# Side-chain recognition between a nanobody and a winged helix regulator

An arginine on a helix of the winged helix-turn-helix transcriptional regulator from Halobellus offers a binder both a positive charge and a long aliphatic stem. Basic residues lie to one side of it, and glutamates and a partly nonpolar strand to the other. The binder here is a nanobody, numbered sequentially like the target. All structures and effects on binding are computed estimates, untested by experiment.

Target sequence: MNILLGNRTHVIERIENEVEMLERHLRVLRLVIRNEPIGIVQLADELSIPDHKVRYSLRVLEEEGLIEPTDRGATTTDDLRTYLNGANDRIDGLRERVGALAIGGGSGDRDNAATADTRASEP

Starting nanobody: QVQLQESGGGLEQAGDSLRLSCAASGLSIIWYAMGWFRQAPGKEREFVAYISADGDSTYYTNSVKGRFTISRDNAKNTVYLQMNSLKPEDTAVYYCARYEEDDDGGLVRGPAYWGQGTQVTVSS

Folding the sequences together gives this model.
Amino acid sequence: MNILLGNRTHVIERIENEVEMLERHLRVLRLVIRNEPIGIVQLADELSIPDHKVRYSLRVLEEEGLIEPTDRGATTTDDLRTYLNGANDRIDGLRERVGALAIGGGSGDRDNAATADTRASEP
Amino acid sequence: QVQLQESGGGLEQAGDSLRLSCAASGLSIIWYAMGWFRQAPGKEREFVAYISADGDSTYYTNSVKGRFTISRDNAKNTVYLQMNSLKPEDTAVYYCARYEEDDDGGLVRGPAYWGQGTQVTVSS
Repeated sequence: MNILLGNRTHVIERIENEVEMLERHLRVLRLVIRNEPIGIVQLADELSIPDHKVRYSLRVLEEEGLIEPTDRGATTTDDLRTYLNGANDRIDGLRERVGALAIGGGSGDRDNAATADTRASEP
Repeated sequence: QVQLQESGGGLEQAGDSLRLSCAASGLSIIWYAMGWFRQAPGKEREFVAYISADGDSTYYTNSVKGRFTISRDNAKNTVYLQMNSLKPEDTAVYYCARYEEDDDGGLVRGPAYWGQGTQVTVSS
């Protein structure tokens, strides 16, 4: 049914957008960790994204308590270590949950019958 | 807790100048666009001035353009409104405000944080 395919595409696209957002936030965070204090212009240049997207990511990271602003740029906070200790495990858990959502065919055995590249290649 | 605190208001004569300050505590203004609004007795709160996060863009309502200047000092976490050539119709409570941006750079509807206001009274 066309409506079921449209709904799955819509839902999956929203998840993809949230993953892209998370990826950008973590790229910003890694650059702050490595280069603190670091400003918006340098972050935007390093990431090749517009200044406003950097500002948005910095705001999210500040609200979570991971970074703080200074007159010389963004710096990390004391809460960062606690966050990092659990973050990779949570991301790994999400990876497993997403992988278990396979549509048709099952995992690990698919050849180049489709262009889905999160799994095995085509015949 | 986010706090914006305006100061510098007072009683002035027409033609005078006055500078308002807005100090932020418990939050940073460095990554945010800021604005000034005012509310005269019996009227709705109205926009006065806007300054972008980097300070490169400013915008003013027509009635104050050429007379008022918004500025910011990020090192002091403070926004200013320089008010020249004051008129009786500038009499109002002036509020400092912090805007939020969405991921596309658009301003979320209305400022998210407001100060308590400072009174400016201009006599003829």

The arginine is target R59. At the outset, binder Y32 lies against it and binder E100 pairs with its charge. In CDR1, W31 covers target I40, L58, E62, I67, P69 and A74, while in CDR3, D103 and D104 meet target K53. Each design is compared with the baseline, the best sequence up to that point.

Design 1. S28G/D103L is computed to be unfavorable. In the baseline, S28 touches target P69, while D103 forms salt bridges with target R24 and K53, rests against M21 and Y56, and makes backbone hydrogen bonds to H52 and K53. Leucine cannot pair with those charges, and glycine removes a side chain while loosening the loop. Either could matter, but the model finds no reliable placement for the variant, and the starting sequence stays.

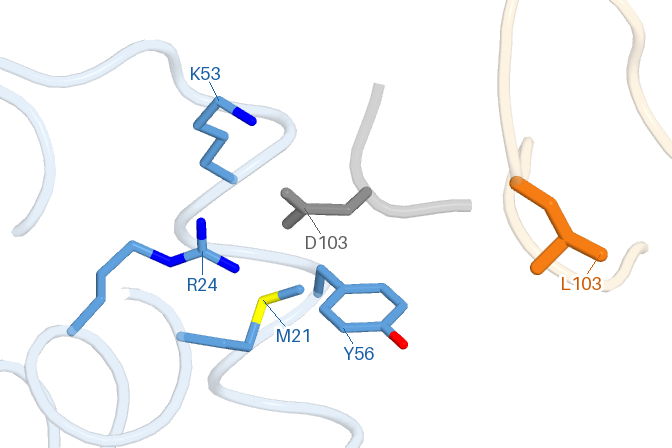
D103L on the baseline pose near target M21, R24, K53 and Y56, with the old side chain gray, the new one orange and target residues blue. Throughout, dashed lines are the polar contacts of just the one model drawn; the text counts only contacts that most of the models share.

Design 2. W31Y/Y32T leaves the predicted stability of the complex about the same. Y31 covers most of the tryptophan's patch, giving up target A74 and adding R59, and T32 still touches R59. Nearby, binder L27 reaches target E62 and E63, and S28 gains a backbone hydrogen bond to E62. These gains may offset the smaller side chains. The baseline is unchanged.

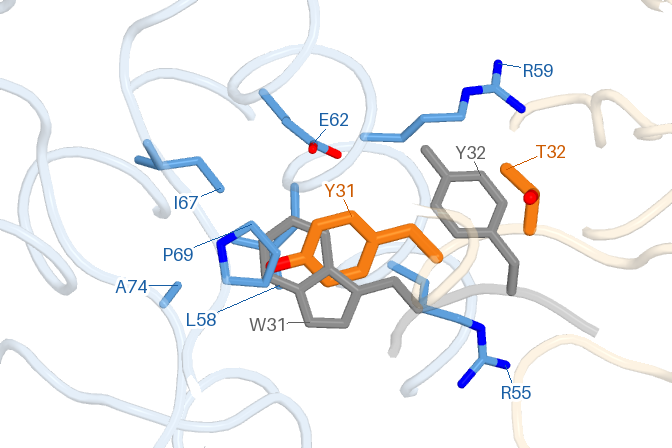
W31Y/Y32T with target R55, L58, R59, E62, I67, P69 and A74.

Design 3. W31Y/Y99L is more likely to bind, by the model. Y31 again loses target A74, this time adding both R55 and R59. Binder Y32 gains a hydrogen bond to target E63, and binder E101 trades its salt bridge with R55 for a backbone hydrogen bond to R59. Position 99, in CDR3, has no consistent target contact before or after, so any effect it has is probably indirect. Neither change can be credited alone, and both enter the baseline.

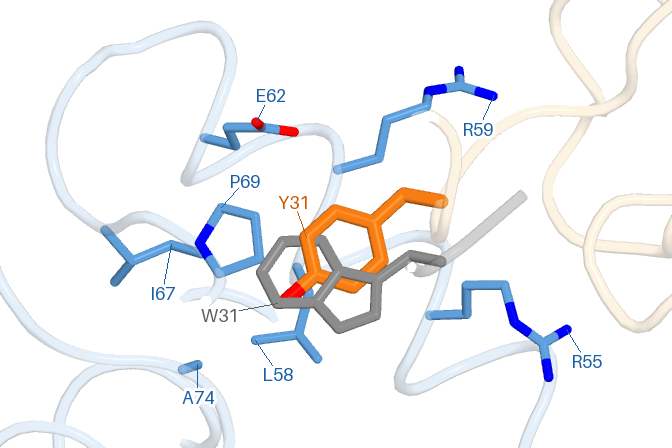
W31Y with target R55, L58, R59, E62, I67, P69 and A74.

Design 4. G105T/R109L is predicted to destabilize the complex severely, leaving no dependable binding geometry. Baseline G105 only grazes target H52, and R109 has no lasting contact, so lost interactions do not explain the result. CDR3 may rely on the glycine's conformational freedom or on the arginine's charge within an acidic loop. Both are retained.

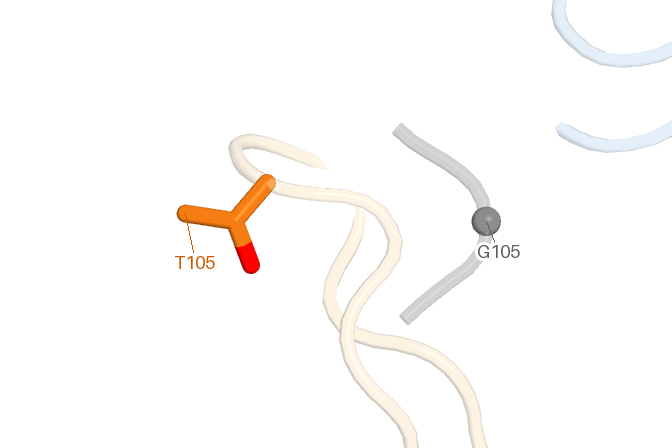
G105T on the baseline pose, with no target residue near enough to draw.

Design 5. With V108P, the nanobody is far less likely to bind, by the model, which cannot place it with confidence. V108 makes no regular contact with the target. Proline restricts the backbone and removes an amide hydrogen, so it may distort the CDR3 loop that presents D103 and D104. Valine stays.

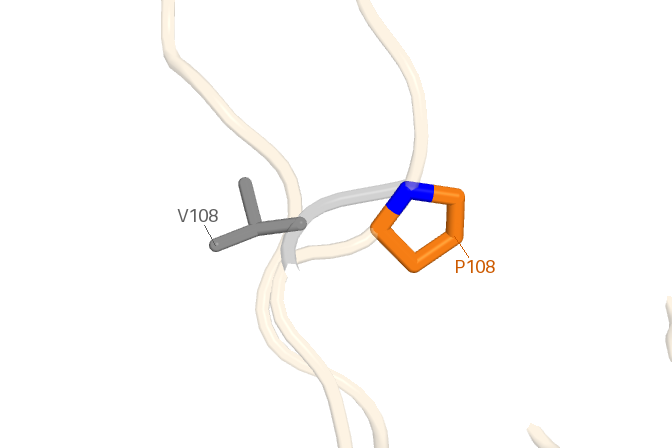
V108P on the baseline pose, with no target residue within drawing distance.

Design 6. Y32F is computed to be strongly unfavorable, and no convincing complex emerges. Y32 lies against target R59 and hydrogen-bonds to E63. Phenylalanine keeps the ring but lacks the hydroxyl, which suggests that a wholly nonpolar group suits this charged spot poorly. The lost bond is unlikely to be the whole explanation, since T32 in design 2 is tolerated without it. The change is dropped.

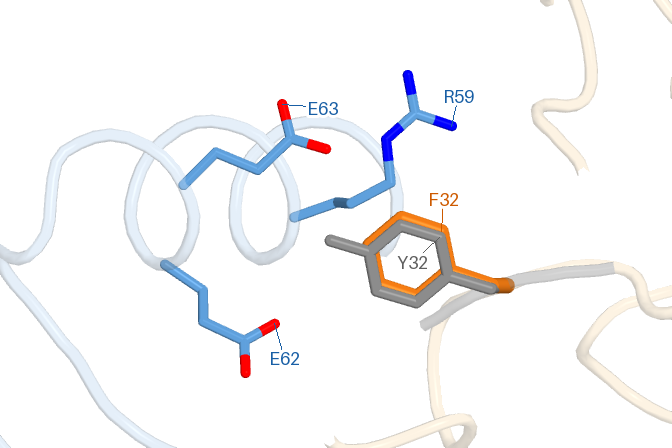
Y32F on the baseline pose beside target R59, E62 and E63.

Design 7. The model predicts that L27Y/D103L greatly destabilizes the complex. L27, which rests against target E62, becomes bulkier, and position 103 again loses the charge that pairs with target R24 and K53. The variant has no trustworthy pose. Together with design 1, this casts suspicion on D103L, although neither design tests it alone. The baseline holds.

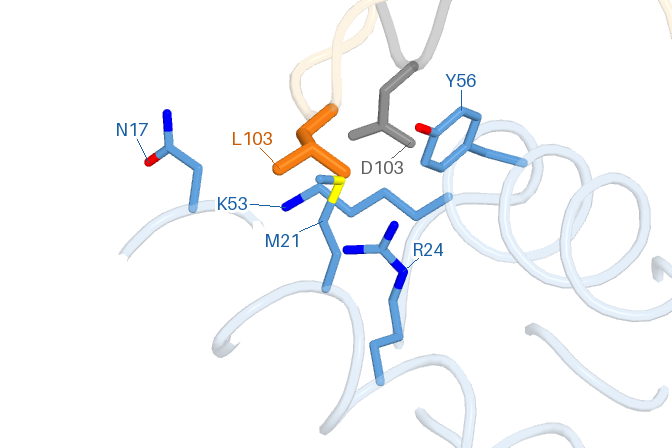
D103L with target N17, M21, R24, K53 and Y56.

Design 8. R98P/D104Y is much less likely to bind, by the model, and its placement is unresolved. R98 only brushes target E63, but a proline there could disturb the base of CDR3. Tyrosine at 104 cannot reproduce the aspartate's salt bridge with target K53. The two costs cannot be separated, and neither change is kept.

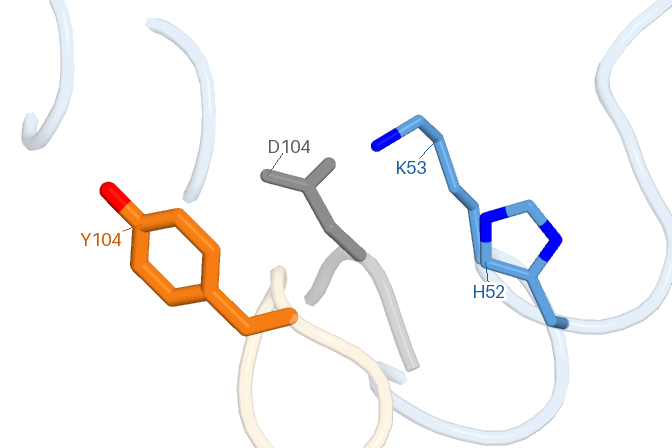
D104Y on the baseline pose near target H52 and K53.

Design 9. Y31L/D103W is computed to be highly unfavorable. The broad ring of Y31, lying across target I40, R55, L58, R59, E62, I67 and P69, gives way to a smaller branched group, while a bulky neutral ring replaces the acid facing R24 and K53. Both ends of the interface are altered, and no credible pose remains to show which matters more. Design 3 is still the baseline.

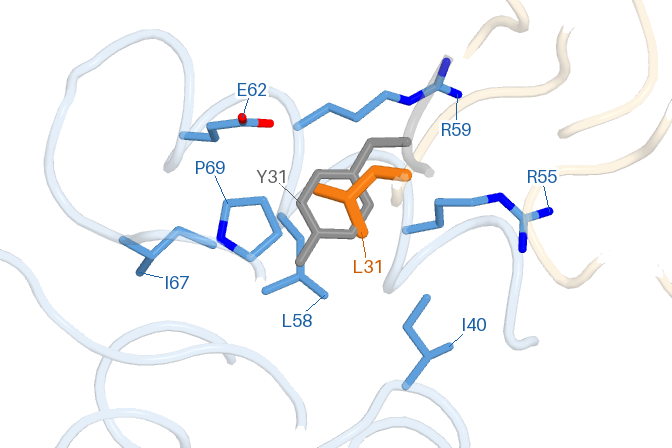
Y31L with target I40, R55, L58, R59, E62, I67 and P69.

Design 10. Y31W/Y32R is predicted to stabilize the complex. The restored tryptophan regains target A74, loses I40 and makes a backbone hydrogen bond to R59. R32 replaces a hydrogen bond with salt bridges to both target E62 and E63, which plausibly offset its closeness to the positive R59. Other charges rearrange too: binder R98 pairs with E63, and E101 takes over the R59 salt bridge from E100, which no longer sits near the like-charged E63. The two changes are carried forward together.

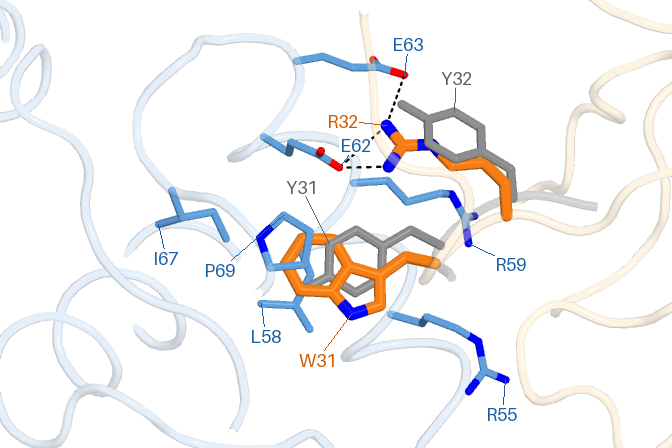
Y31W/Y32R with target R55, L58, R59, E62, E63, I67 and P69.

Design 11. I30Y makes the nanobody more likely to bind, by the model. Isoleucine touches only target P69, whereas tyrosine extends over P69 and T70 and hydrogen-bonds to D71. Binder W31 also recovers its contact with I40. A ring with a polar tip appears well matched to a proline followed by a polar loop, and here the gain belongs to a single change. Y30 joins the baseline.

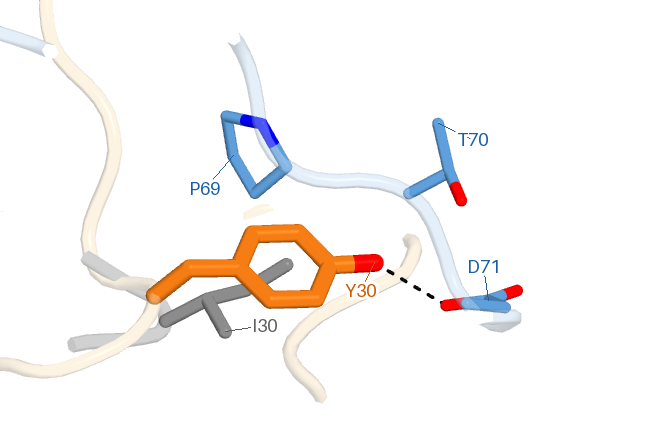
I30Y beside target P69, T70 and D71.

Design 12. S28Y/D103E is computed to be favorable. S28 makes only glancing contact with target E62 and P69, but Y28 lies against both, and against E68, to which it also hydrogen-bonds. The longer E103 keeps the salt bridges with target R24 and K53 and the contact with Y56, while giving up M21 and the backbone hydrogen bonds. Binder W31 loses I40 again. The new contacts point to Y28 as the likelier source of the gain, though it is not isolated. This becomes the baseline.

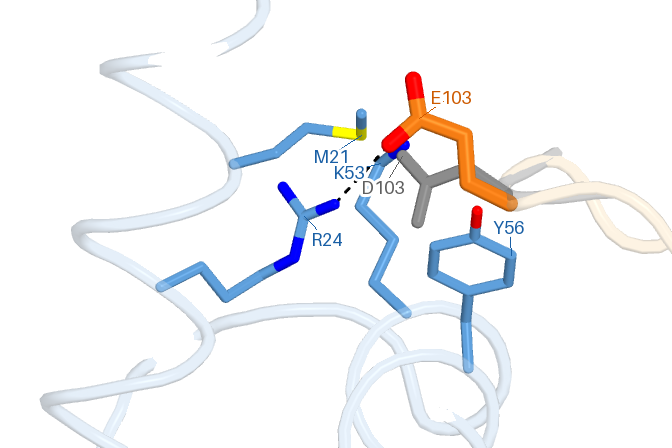
D103E with target M21, R24, K53 and Y56.

Design 13. For Y28F/D54Y, the prediction is a greatly destabilized complex. F28 still lies against target E62, E68 and P69 but lacks the hydrogen bond to E68. In CDR2, D54 skims target R55, whereas Y54 contacts I40. Losing the hydroxyl and an acid near an arginine may outweigh the new packing, although these small shifts hardly explain so large an effect. The baseline stands.

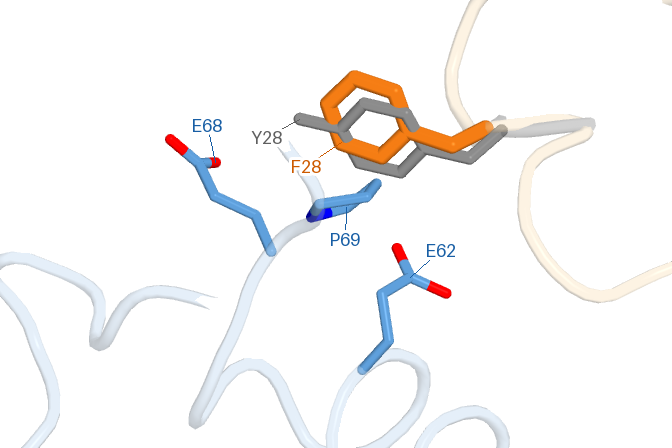
Y28F beside target E62, E68 and P69.

Design 14. R32Q/E101R is far less likely to bind, by the model, and yields no reliable pose. Neutral glutamine cannot form the salt bridges of R32 with target E62 and E63. At 101, an acid paired with target R59 becomes a base that would be expected to repel it. Both changes work against the charge pattern of design 10, and neither is adopted.

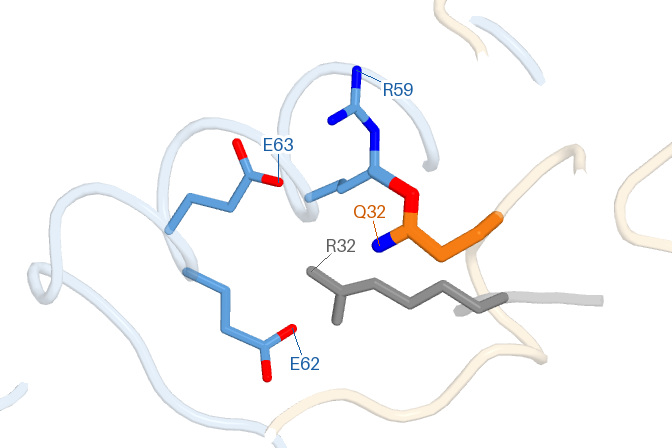
R32Q with target R59, E62 and E63.

Design 15. Y28F/E103V is computed to be unfavorable. F28 again keeps its packing without the hydrogen bond to target E68. V103 still touches target Y56 but loses the salt bridges with R24 and K53, and binder D104 loses K53 as well. Nonpolar contact seems a poor substitute for these polar links. The smaller penalty than in design 13, which shares Y28F, suggests that D54Y contributes to the loss there. The baseline is unchanged.

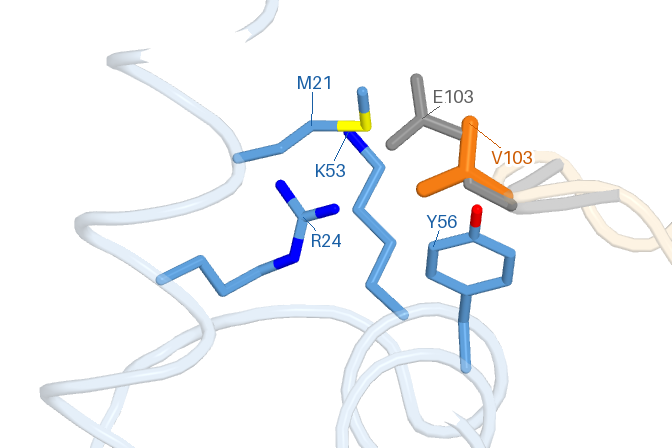
E103V with target M21, R24, K53 and Y56.

Design 16. W31Q is predicted to destabilize the complex sharply, with no convincing placement left. The tryptophan spans target R55, L58, R59, E62, I67, P69 and A74. A slender, polar glutamine probably cannot cover these nonpolar side chains and aliphatic stems as tryptophan or tyrosine can. Tryptophan is retained.

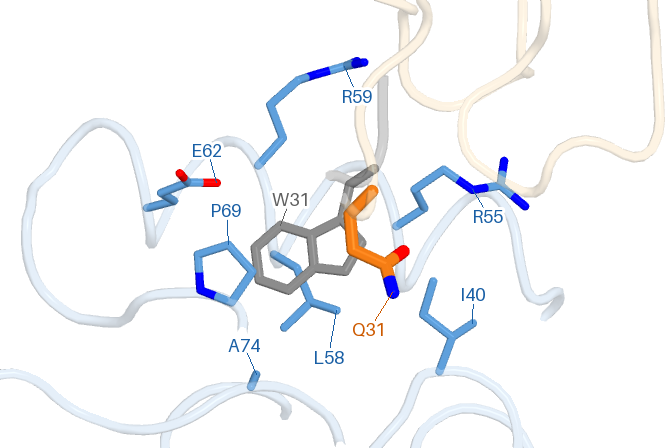
W31Q with target I40, R55, L58, R59, E62, P69 and A74.

Design 12 is the best overall, carrying S28Y/I30Y/Y32R/Y99L/D103E relative to the start. By the model, it is far more likely to bind than the starting nanobody, and its interface is predicted with confidence.

Final nanobody: QVQLQESGGGLEQAGDSLRLSCAASGLYIYWRAMGWFRQAPGKEREFVAYISADGDSTYYTNSVKGRFTISRDNAKNTVYLQMNSLKPEDTAVYYCARLEEDEDGGLVRGPAYWGQGTQVTVSS

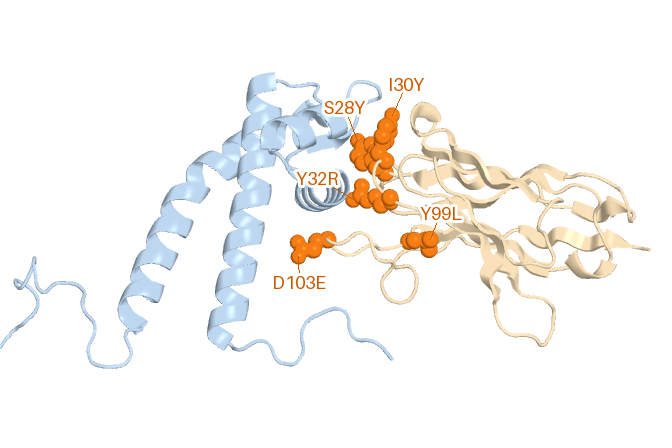
The final complex, with the target pale blue, the binder pale orange and side chains that differ from the start as orange spheres.

The predictions favor a large aromatic at binder position 31, over target L58, I67 and P69, flanked by tyrosines at 28 and 30 that combine packing on P69 with hydrogen bonds to target E68 and D71. They also favor complementary charges: binder arginines at 32 and 98 facing the acidic E62 and E63 patch, an acid at 101 for target R59, and acids at 103 and 104 for the basic R24 and K53 patch. The support is most direct at 30 and 31, since most of the charge preferences rest on paired changes. On this evidence, a binder should avoid glutamine at 31, phenylalanine at 32 and proline at 108, and probably also the loss of the CDR3 acids or the hydroxyl at 28. Even CDR3 positions that scarcely meet the target call for caution.